Mutating a minibinder against a Gynuella sunshinyii sulfurtransferase

The target is the rhodanese-related sulfurtransferase of Gynuella sunshinyii.

Target sequence: MADANYLKNQDFPEHCKQPEWQHYCQLNGLYRIQESAMHPTFKTMPASELTDHLTDPNLLLLDCRKAKDYQAGHIDGAMNSHDRLVESLIRKGDKSRKIIIYCYHGHSSEHLAELFSGFGFSNVYSVEGGYEAWSRCTAV

Starting binder: MSEEEAKEIIEKLVEIYIRIKVKERMKAIRNEEGDEDLKKVREKQIELRKIFKEVIEEIFEKAEKKKQ

The predicted pose of the binder on its target:
């Protein structure tokens, strides 16, 4: 049965039969434009658990809310996921690095997590309930 | 075309593909488009990938033929 997963499972190294091209195609070309998986490969995390991760120096915490709202207030250490940052992470970033993504309510961050997962990031989380849920967890 | 020229072109095509895919997906996310609209974005991105894959493979094949 031929489907989209069959086309994705074509052996890219076999299309790059010359040794000098195989590495290039796999790392910088055809491998890096692979289609997103049919199933989400990212994980979710309750907002109440996020605080335990904030002291990890290797964490990349992304806020995918609008820049205005990020500037008005964000989780300490979060970077706003503007287009240049996301592109740079996909082109140059460590695919095994832990990435935690939050938005307003936990929906948009899943779509950004899916984008990263489609480019081979293996350690990506979306925060359930987003900034709203986290704010409730930390409110006095 | 030479292998060196082909590598340079392929590298630029991958960069352009990534930029386009990121811009399109992030625009949809920021516009708060629903899951159905994002499904349409994903379908278009699958088509884009097929086009870029075909072009990259043609460039590689041309460089391989010249080497032979």
């Amino acid at each position: 049965m031929a489907d989209a997963n069959y086309l994705k499972n074509q052996d890219f190294p076999e299309h790059c039969k010359q040794p000098e091209w195989q590495h290039y195609c796999q790392l910088n070309g055809l491998y890096r434009i692979q289609e997103s998986a049919m199933h989400p490969t990212f994980k979710t995390m309750p907002a109440s658990e996020l605080t335990d991760h904030l002291t990890d120096p290797n964490l990349l915490l992304l806020d995918c809310r609008k820049a205005k709202d990020y500037q008005a207030g964000h989780i300490d250490g979060a970077m706003n996921s503007h287009d240049r940052l996301v592109e740079s992470l996909i082109r140059k970033g460590d695919k095994s690095r832990k990435i935690i993504i939050y938005c307003y309510h936990g929906h948009s961050s899943e779509h950004l997590a899916e984008l990263f997962s489609g480019f081979g990031f293996s350690n990506v989380y979306s925060v359930e309930g987003g900034y709203e849920a986290w704010s409730r967890c930390t409110a006095v | 075309m030479s292998e060196e020229e082909a590598k340079e072109i392929i590298e630029k095509l991958v960069e352009i593909y990534i930029r386009i895919k990121v811009k399109e997906r992030m625009k949809a996310i920021r516009n708060e488009e629903g899951d159905e609209d994002l499904k349409k974005v994903r379908e278009k991105q699958i088509e884009l990938r097929k086009i870029f894959k075909e072009v990259i493979e043609e460039i590689f094949e041309k460089a391989e033929k010249k080497k032979q």

All structures and outcomes here are computed, with effects judged from interface scores rather than experiments.

Step 1. How does the binder fare with glycine in place of Ala6, methionine in place of Val14 and leucine in place of Phe60?

Prediction: The modelled interface deteriorates, so the starting design remains the running best, on which each step builds. The binder shifts, and all three positions lose their hold on the target: position 6 on Trp21, 14 on Asn28 and Gly29, and 60 on His15, Cys16 and Trp21.

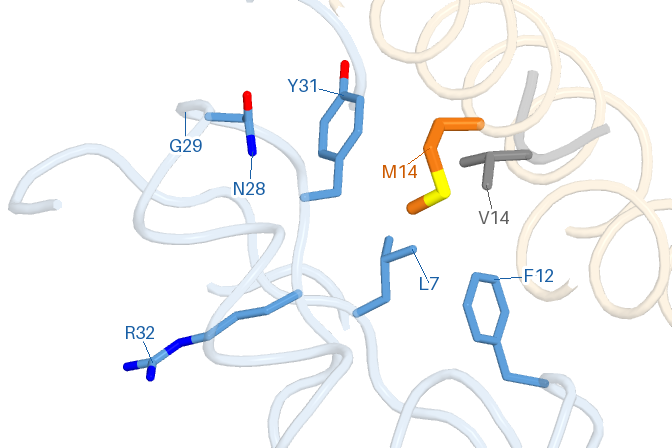
Methionine (orange) in place of Val14 (gray), with target residues including Asn28 and Gly29 in blue. Each close-up shows one of several predicted models, with close polar atoms joined by dashes; the description keeps to bonds found in a majority of the models.

Step 2. What about tyrosine in place of Arg19, glycine in place of Arg42 and isoleucine in place of Glu57?

Prediction: This variant is far inferior by the score and is dropped. The arginines' salt bridges to target Glu87 and Glu114 vanish, probably outweighing the isoleucine's new contact with target Pro13.

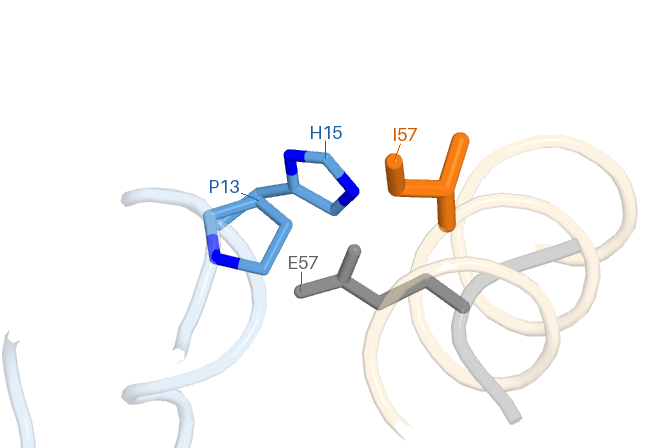
Isoleucine in place of Glu57 with target Pro13 and His15, the old binder overlaid on the new pose.

Step 3. What follows from lysine in place of Glu3, lysine in place of Arg19 and alanine in place of Lys23?

Prediction: Much weaker binding is expected, and nothing is kept. Position 3 escapes the like charge of target Glu20 but leaves target Trp21. Binder Lys19 touches target Glu87 without a salt bridge, so conserving charge need not conserve a pairing.

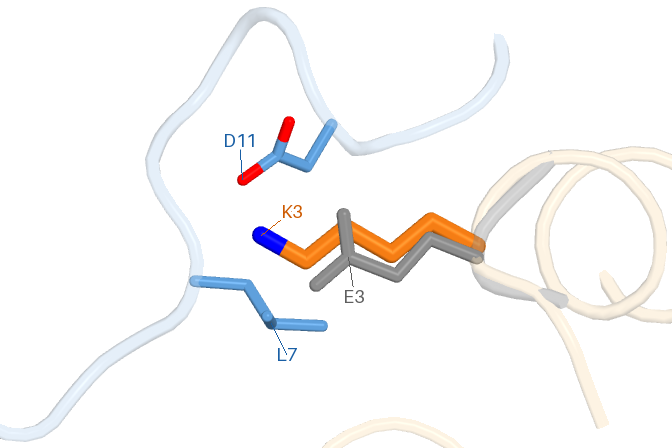
Lysine in place of Glu3 with target Leu7 and Asp11, the old binder overlaid on the new pose.

Step 4. What do aspartate in place of Glu11, histidine in place of Tyr17 and serine in place of Lys23 do?

Prediction: The modelled interface deteriorates sharply, and the running best stands. The shorter aspartate loses target Tyr24, while histidine keeps target Phe119 but trades Ile33 for Leu7. Binder Arg19 also loses its salt bridge.

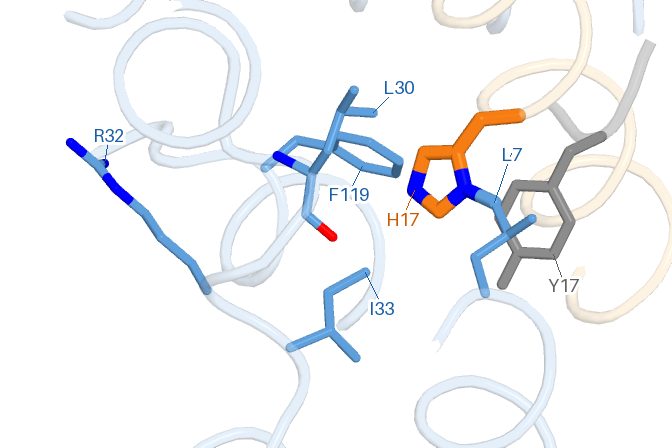
Histidine in place of Tyr17, with target Leu7, Ile33 and Phe119.

Step 5. How about histidine in place of Glu15, methionine in place of Ile46 and histidine in place of Phe52?

Prediction: By the score this is far inferior, and it is discarded. Binder Glu15 had paired with target Arg91, and Ile46 lay against target Glu35. The variant cannot be placed reliably, so its contacts offer no explanation.

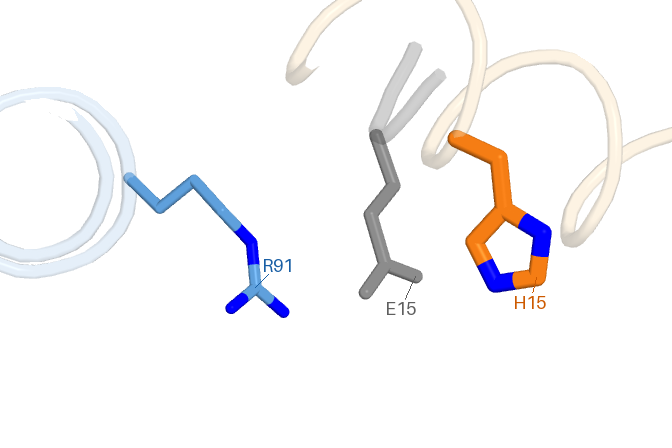
Histidine in place of Glu15 with target Arg91, the variant overlaid on the earlier pose.

Step 6. What happens with leucine in place of Ile18, lysine in place of Arg25 and phenylalanine in place of Glu64?

Prediction: The design is predicted to bind more weakly and is set aside. Leucine and lysine preserve their predecessors' contacts, but phenylalanine cannot supply glutamate's hydrogen bond to target Gln18, a possible cause.

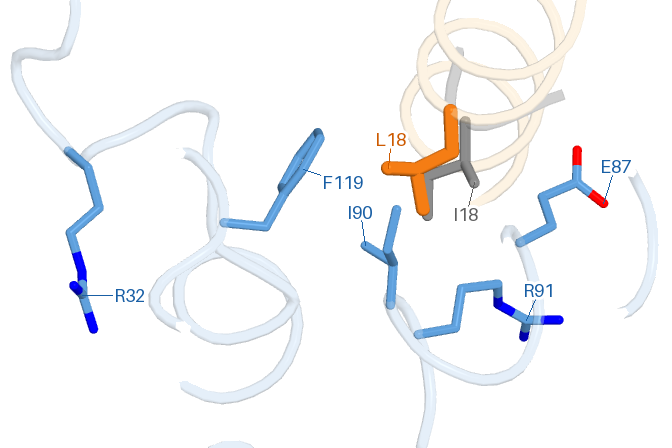
Leucine in place of Ile18, with target Glu87, Ile90, Arg91 and Phe119.

Step 7. What is the effect of tryptophan in place of Lys21, histidine in place of Ile46 and leucine in place of Phe60?

Prediction: The modelled interface deteriorates, so none carries forward. Position 21 loses target Leu115, position 46 loses target Glu35, and leucine exchanges target Cys16 for Pro13. Thinner packing along both binder helices may be responsible.

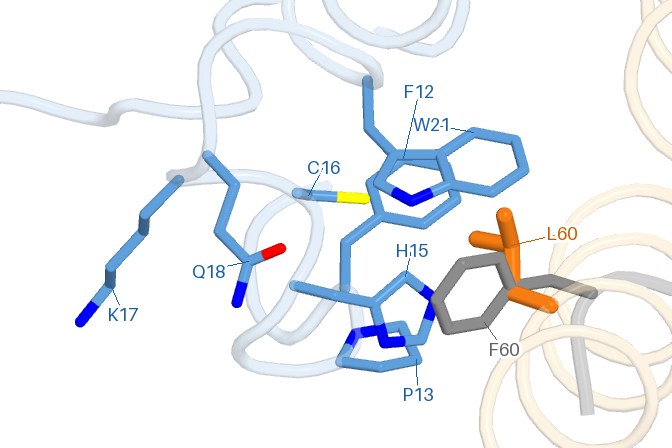
Leucine in place of Phe60, with target Pro13, His15, Cys16 and Trp21.

Step 8. Where do alanine in place of Ile18, tyrosine in place of Arg25 and isoleucine in place of Lys53 lead?

Prediction: The result is inferior by the score and is dropped. Alanine retains target Phe119 but seems too small to reach Ile90 and Arg91. At position 25, a neutral ring's hydrogen bond replaces the salt bridge to target Glu114.

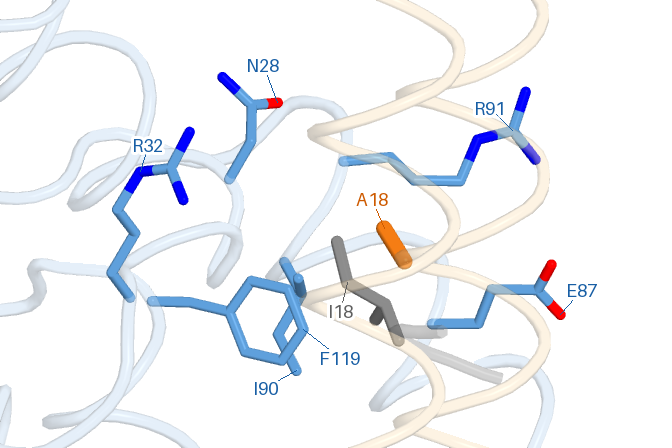
Alanine in place of Ile18, with target Ile90, Arg91 and Phe119.

Step 9. What comes of leucine in place of Lys7, leucine in place of Ile10 and methionine in place of Arg49?

Prediction: Binding is predicted to be much weaker, and the running best stays. Positions 7 and 10 both leave target Trp21. Methionine loses arginine's contacts along target Ile33 to Glu35, including a hydrogen bond to the backbone that its side chain cannot donate.

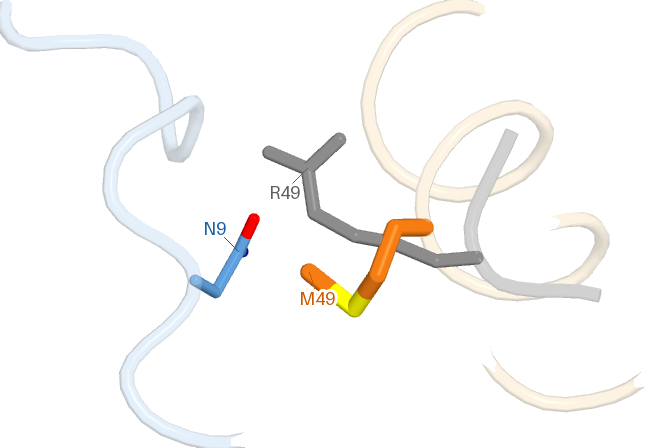
Methionine in place of Arg49 with target Asn9, the old binder overlaid on the new pose.

Step 10. How do arginine in place of Tyr17, asparagine in place of Asp35 and arginine in place of Lys53 perform?

Prediction: The modelled interface deteriorates greatly, and they are discarded. The arginines hydrogen-bond to target Asn28 and Asp11, but nonpolar contacts with target Leu30, Ile33 and Phe119 disappear, apparently a poor exchange. Position 35 also loses its hydrogen bond to target His111.

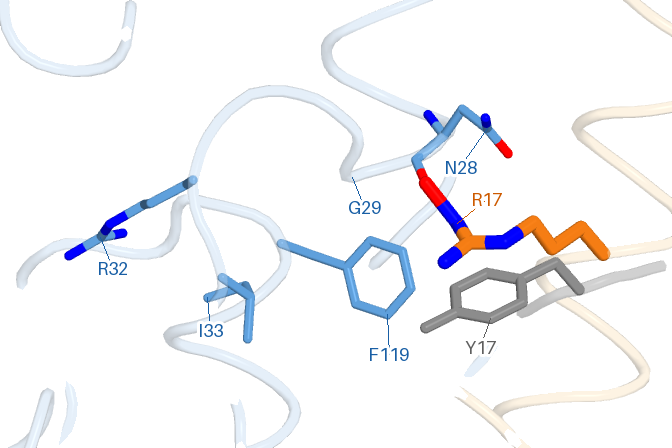
Arginine in place of Tyr17, with target Asn28, Ile33 and Phe119.

Step 11. What about alanine in place of Lys7, methionine in place of Tyr17 and histidine in place of Ile46?

Prediction: Weaker binding is expected, leaving the starting design as the running best. These positions give up target Trp21, Ile33, Phe119 and Glu35, and methionine's new contact with target Leu7 seems not to compensate.

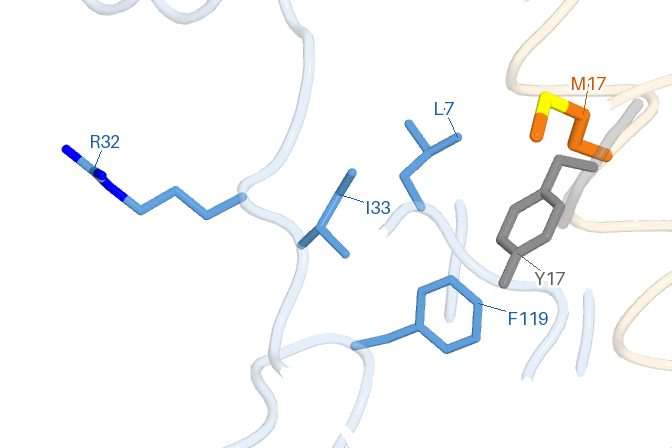
Methionine in place of Tyr17, with target Leu7, Ile33 and Phe119.

Step 12. What happens with tyrosine in place of Glu32, lysine in place of Asp37 and methionine in place of Lys53?

Prediction: The modelled interface improves, and all three mutations enter the running best. In the binder's loop, a glutamate that only grazed the target gives way to a ring resting on target His107 and Ser108. Position 53 moves from target Leu30 to Pro13 and Ile33, nonpolar partners suited to methionine. Binder Lys37 makes no lasting contact. The added packing plausibly helps, though no mutation can be credited alone.

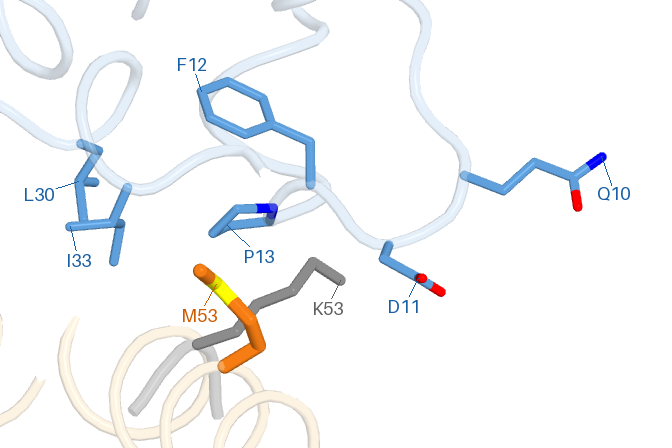
Methionine in place of Lys53, with target Pro13, Leu30 and Ile33.

Step 13. How does this running best respond to aspartate in place of Glu11, lysine in place of Ile56 and glutamate in place of Phe60?

Prediction: The variant is far inferior by the score and is dropped. Aspartate gains a hydrogen bond to target Tyr24, but lysine lies against target Leu30, and glutamate loses phenylalanine's contacts with target Pro13 and Cys16. Charges probably suit this largely nonpolar patch poorly.

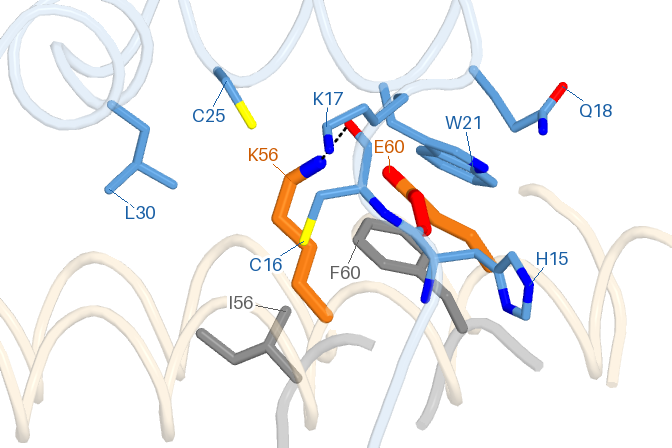
Glutamate in place of Phe60 and lysine in place of Ile56, with target His15, Trp21 and Leu30.

Step 14. What follows from phenylalanine in place of Arg49, methionine in place of Phe60 and aspartate in place of Glu64?

Prediction: This design is predicted to bind more tightly and becomes the running best. Position 49 exchanges a salt bridge to target Asp11 for packing against Phe12, Ile33 and Gln34. Methionine keeps target His15 and Cys16 and trades Pro13 for Trp21. Aspartate hydrogen-bonds to target His15 and Trp21, where glutamate simply touched His15. Any of these may contribute.

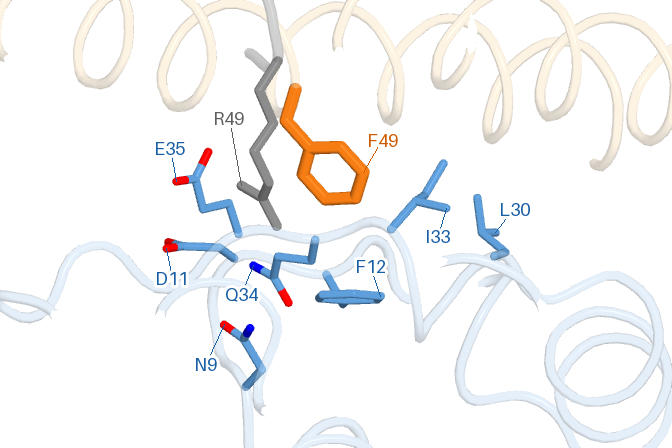
Phenylalanine in place of Arg49, with target Asp11, Phe12, Ile33 and Gln34.

Step 15. What do serine in place of Lys21, tyrosine in place of Arg25 and leucine in place of Ile46 do?

Prediction: The modelled interface deteriorates sharply, and none is kept. All three original residues meet target Glu35, arginine through a salt bridge, and no replacement does. Tyrosine's hydrogen bond to target Glu114 appears insufficient compensation.

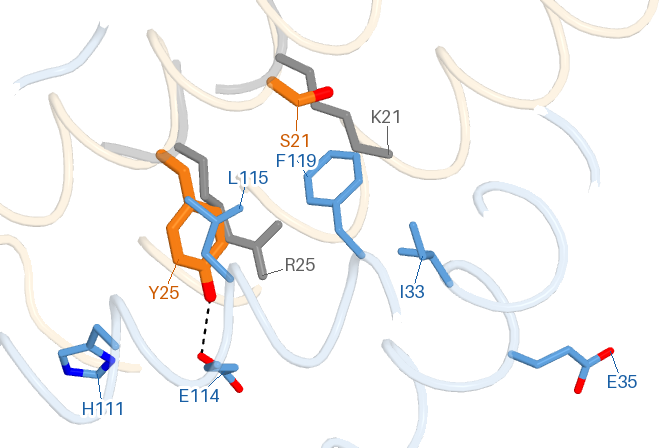
Tyrosine in place of Arg25 and serine in place of Lys21, with target Glu35, Glu114 and Phe119.

Step 16. How about tyrosine in place of Arg25, arginine in place of Asp35 and alanine in place of Val55?

Prediction: Much weaker binding is predicted, so the running best holds. Binder Arg35 pairs with target Glu110, while position 55 still has no stable partner. Tyrosine keeps target Leu115 but forfeits the salt bridge to target Glu35, a likely cost.

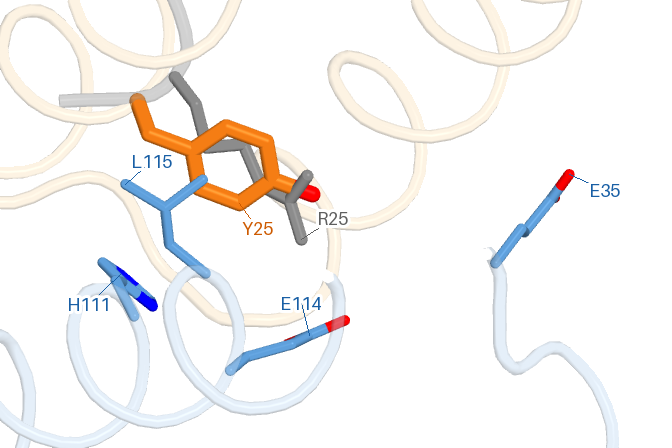
Tyrosine in place of Arg25, with target Glu35 and Leu115.

Step 17. What comes of leucine in place of Glu15, tyrosine in place of Arg25 and lysine in place of Glu57?

Prediction: The combination is far inferior by the score and is set aside. Leucine gains contact with target Arg91, but position 25 again loses its salt bridge. Lysine loses glutamate's hydrogen bonds to target His15, perhaps because its charged side chain cannot accept them.

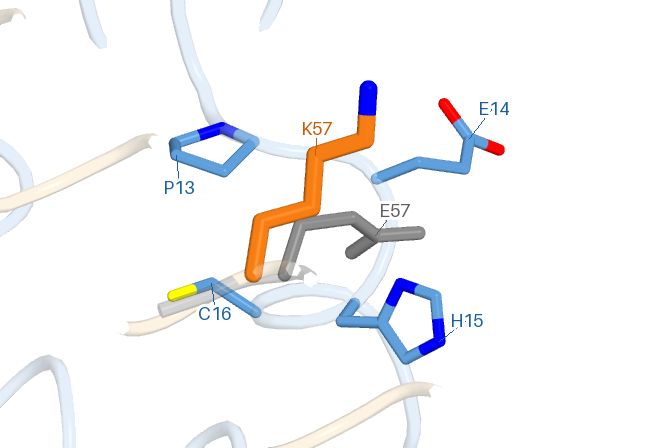
Lysine in place of Glu57, with target Pro13 and His15.

Step 18. What is the effect of valine in place of Ile29, arginine in place of Gln45 and glutamate in place of Asp64?

Prediction: The modelled interface deteriorates greatly, and the mutations are dropped. Valine keeps target His111 and Leu112, and arginine pairs with target Glu114. Glutamate retains aspartate's hydrogen bonds but approaches the like charge of target Glu20, and binder Arg25 loses its salt bridge. Both may hurt, though the contacts do not explain so large a decline.

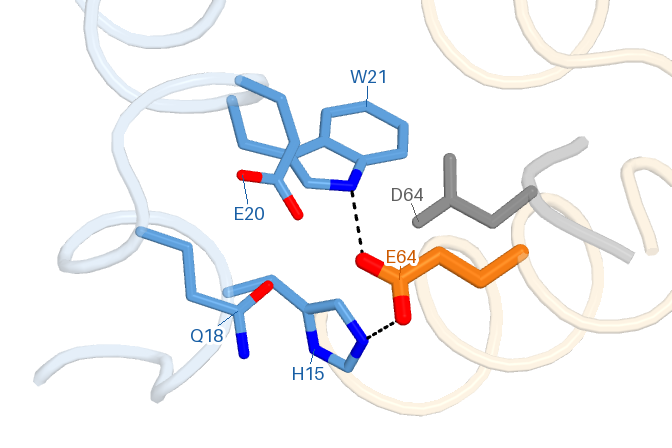
Glutamate in place of Asp64, with target His15, Glu20 and Trp21.

The best design overall comes from step 14 and is superior to the start by the score. This binder carries Tyr32, Lys37, Phe49, Met53, Met60 and Asp64, and its interface is predicted with confidence.

Final binder: MSEEEAKEIIEKLVEIYIRIKVKERMKAIRNYEGDEKLKKVREKQIELFKIFMEVIEEIMEKADKKKQ

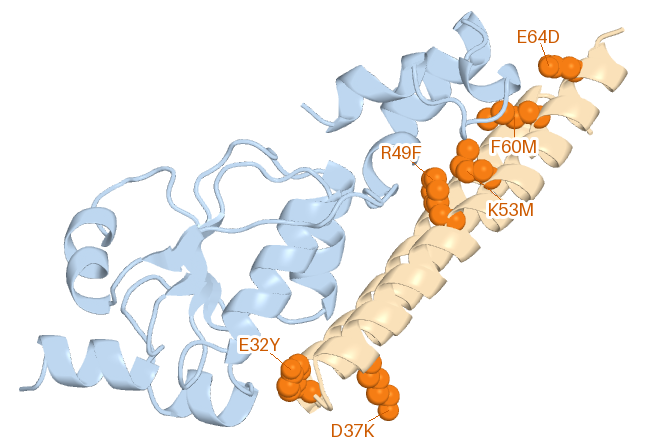
The final complex, with the target pale blue, the binder pale orange and the mutated side chains as orange spheres.

What does this target want from a binder? Because mutations come in groups, preferences at single positions are inferences. The predictions favor a nonpolar centre, with binder Tyr17, Ile18, Phe49 and Met53 together covering target Phe12, Pro13, Leu30, Ile33, Ile90 and Phe119. At the ends, they favor methionine at binder position 60 against target Trp21, and isoleucine at 29 and an aromatic ring at 32 against target His111.

Around this packing, the predictions favor binder arginines at 19, for target Glu87, and at 25 and 42, for target Glu35, along with glutamate at 57 and the shorter aspartate at 64 to hydrogen-bond with target His15. They disfavor designs that shrink binder Ile18, replace Tyr17, Ile46 or those arginines, put charges at 56 and 60, or loosen the packing around target Trp21.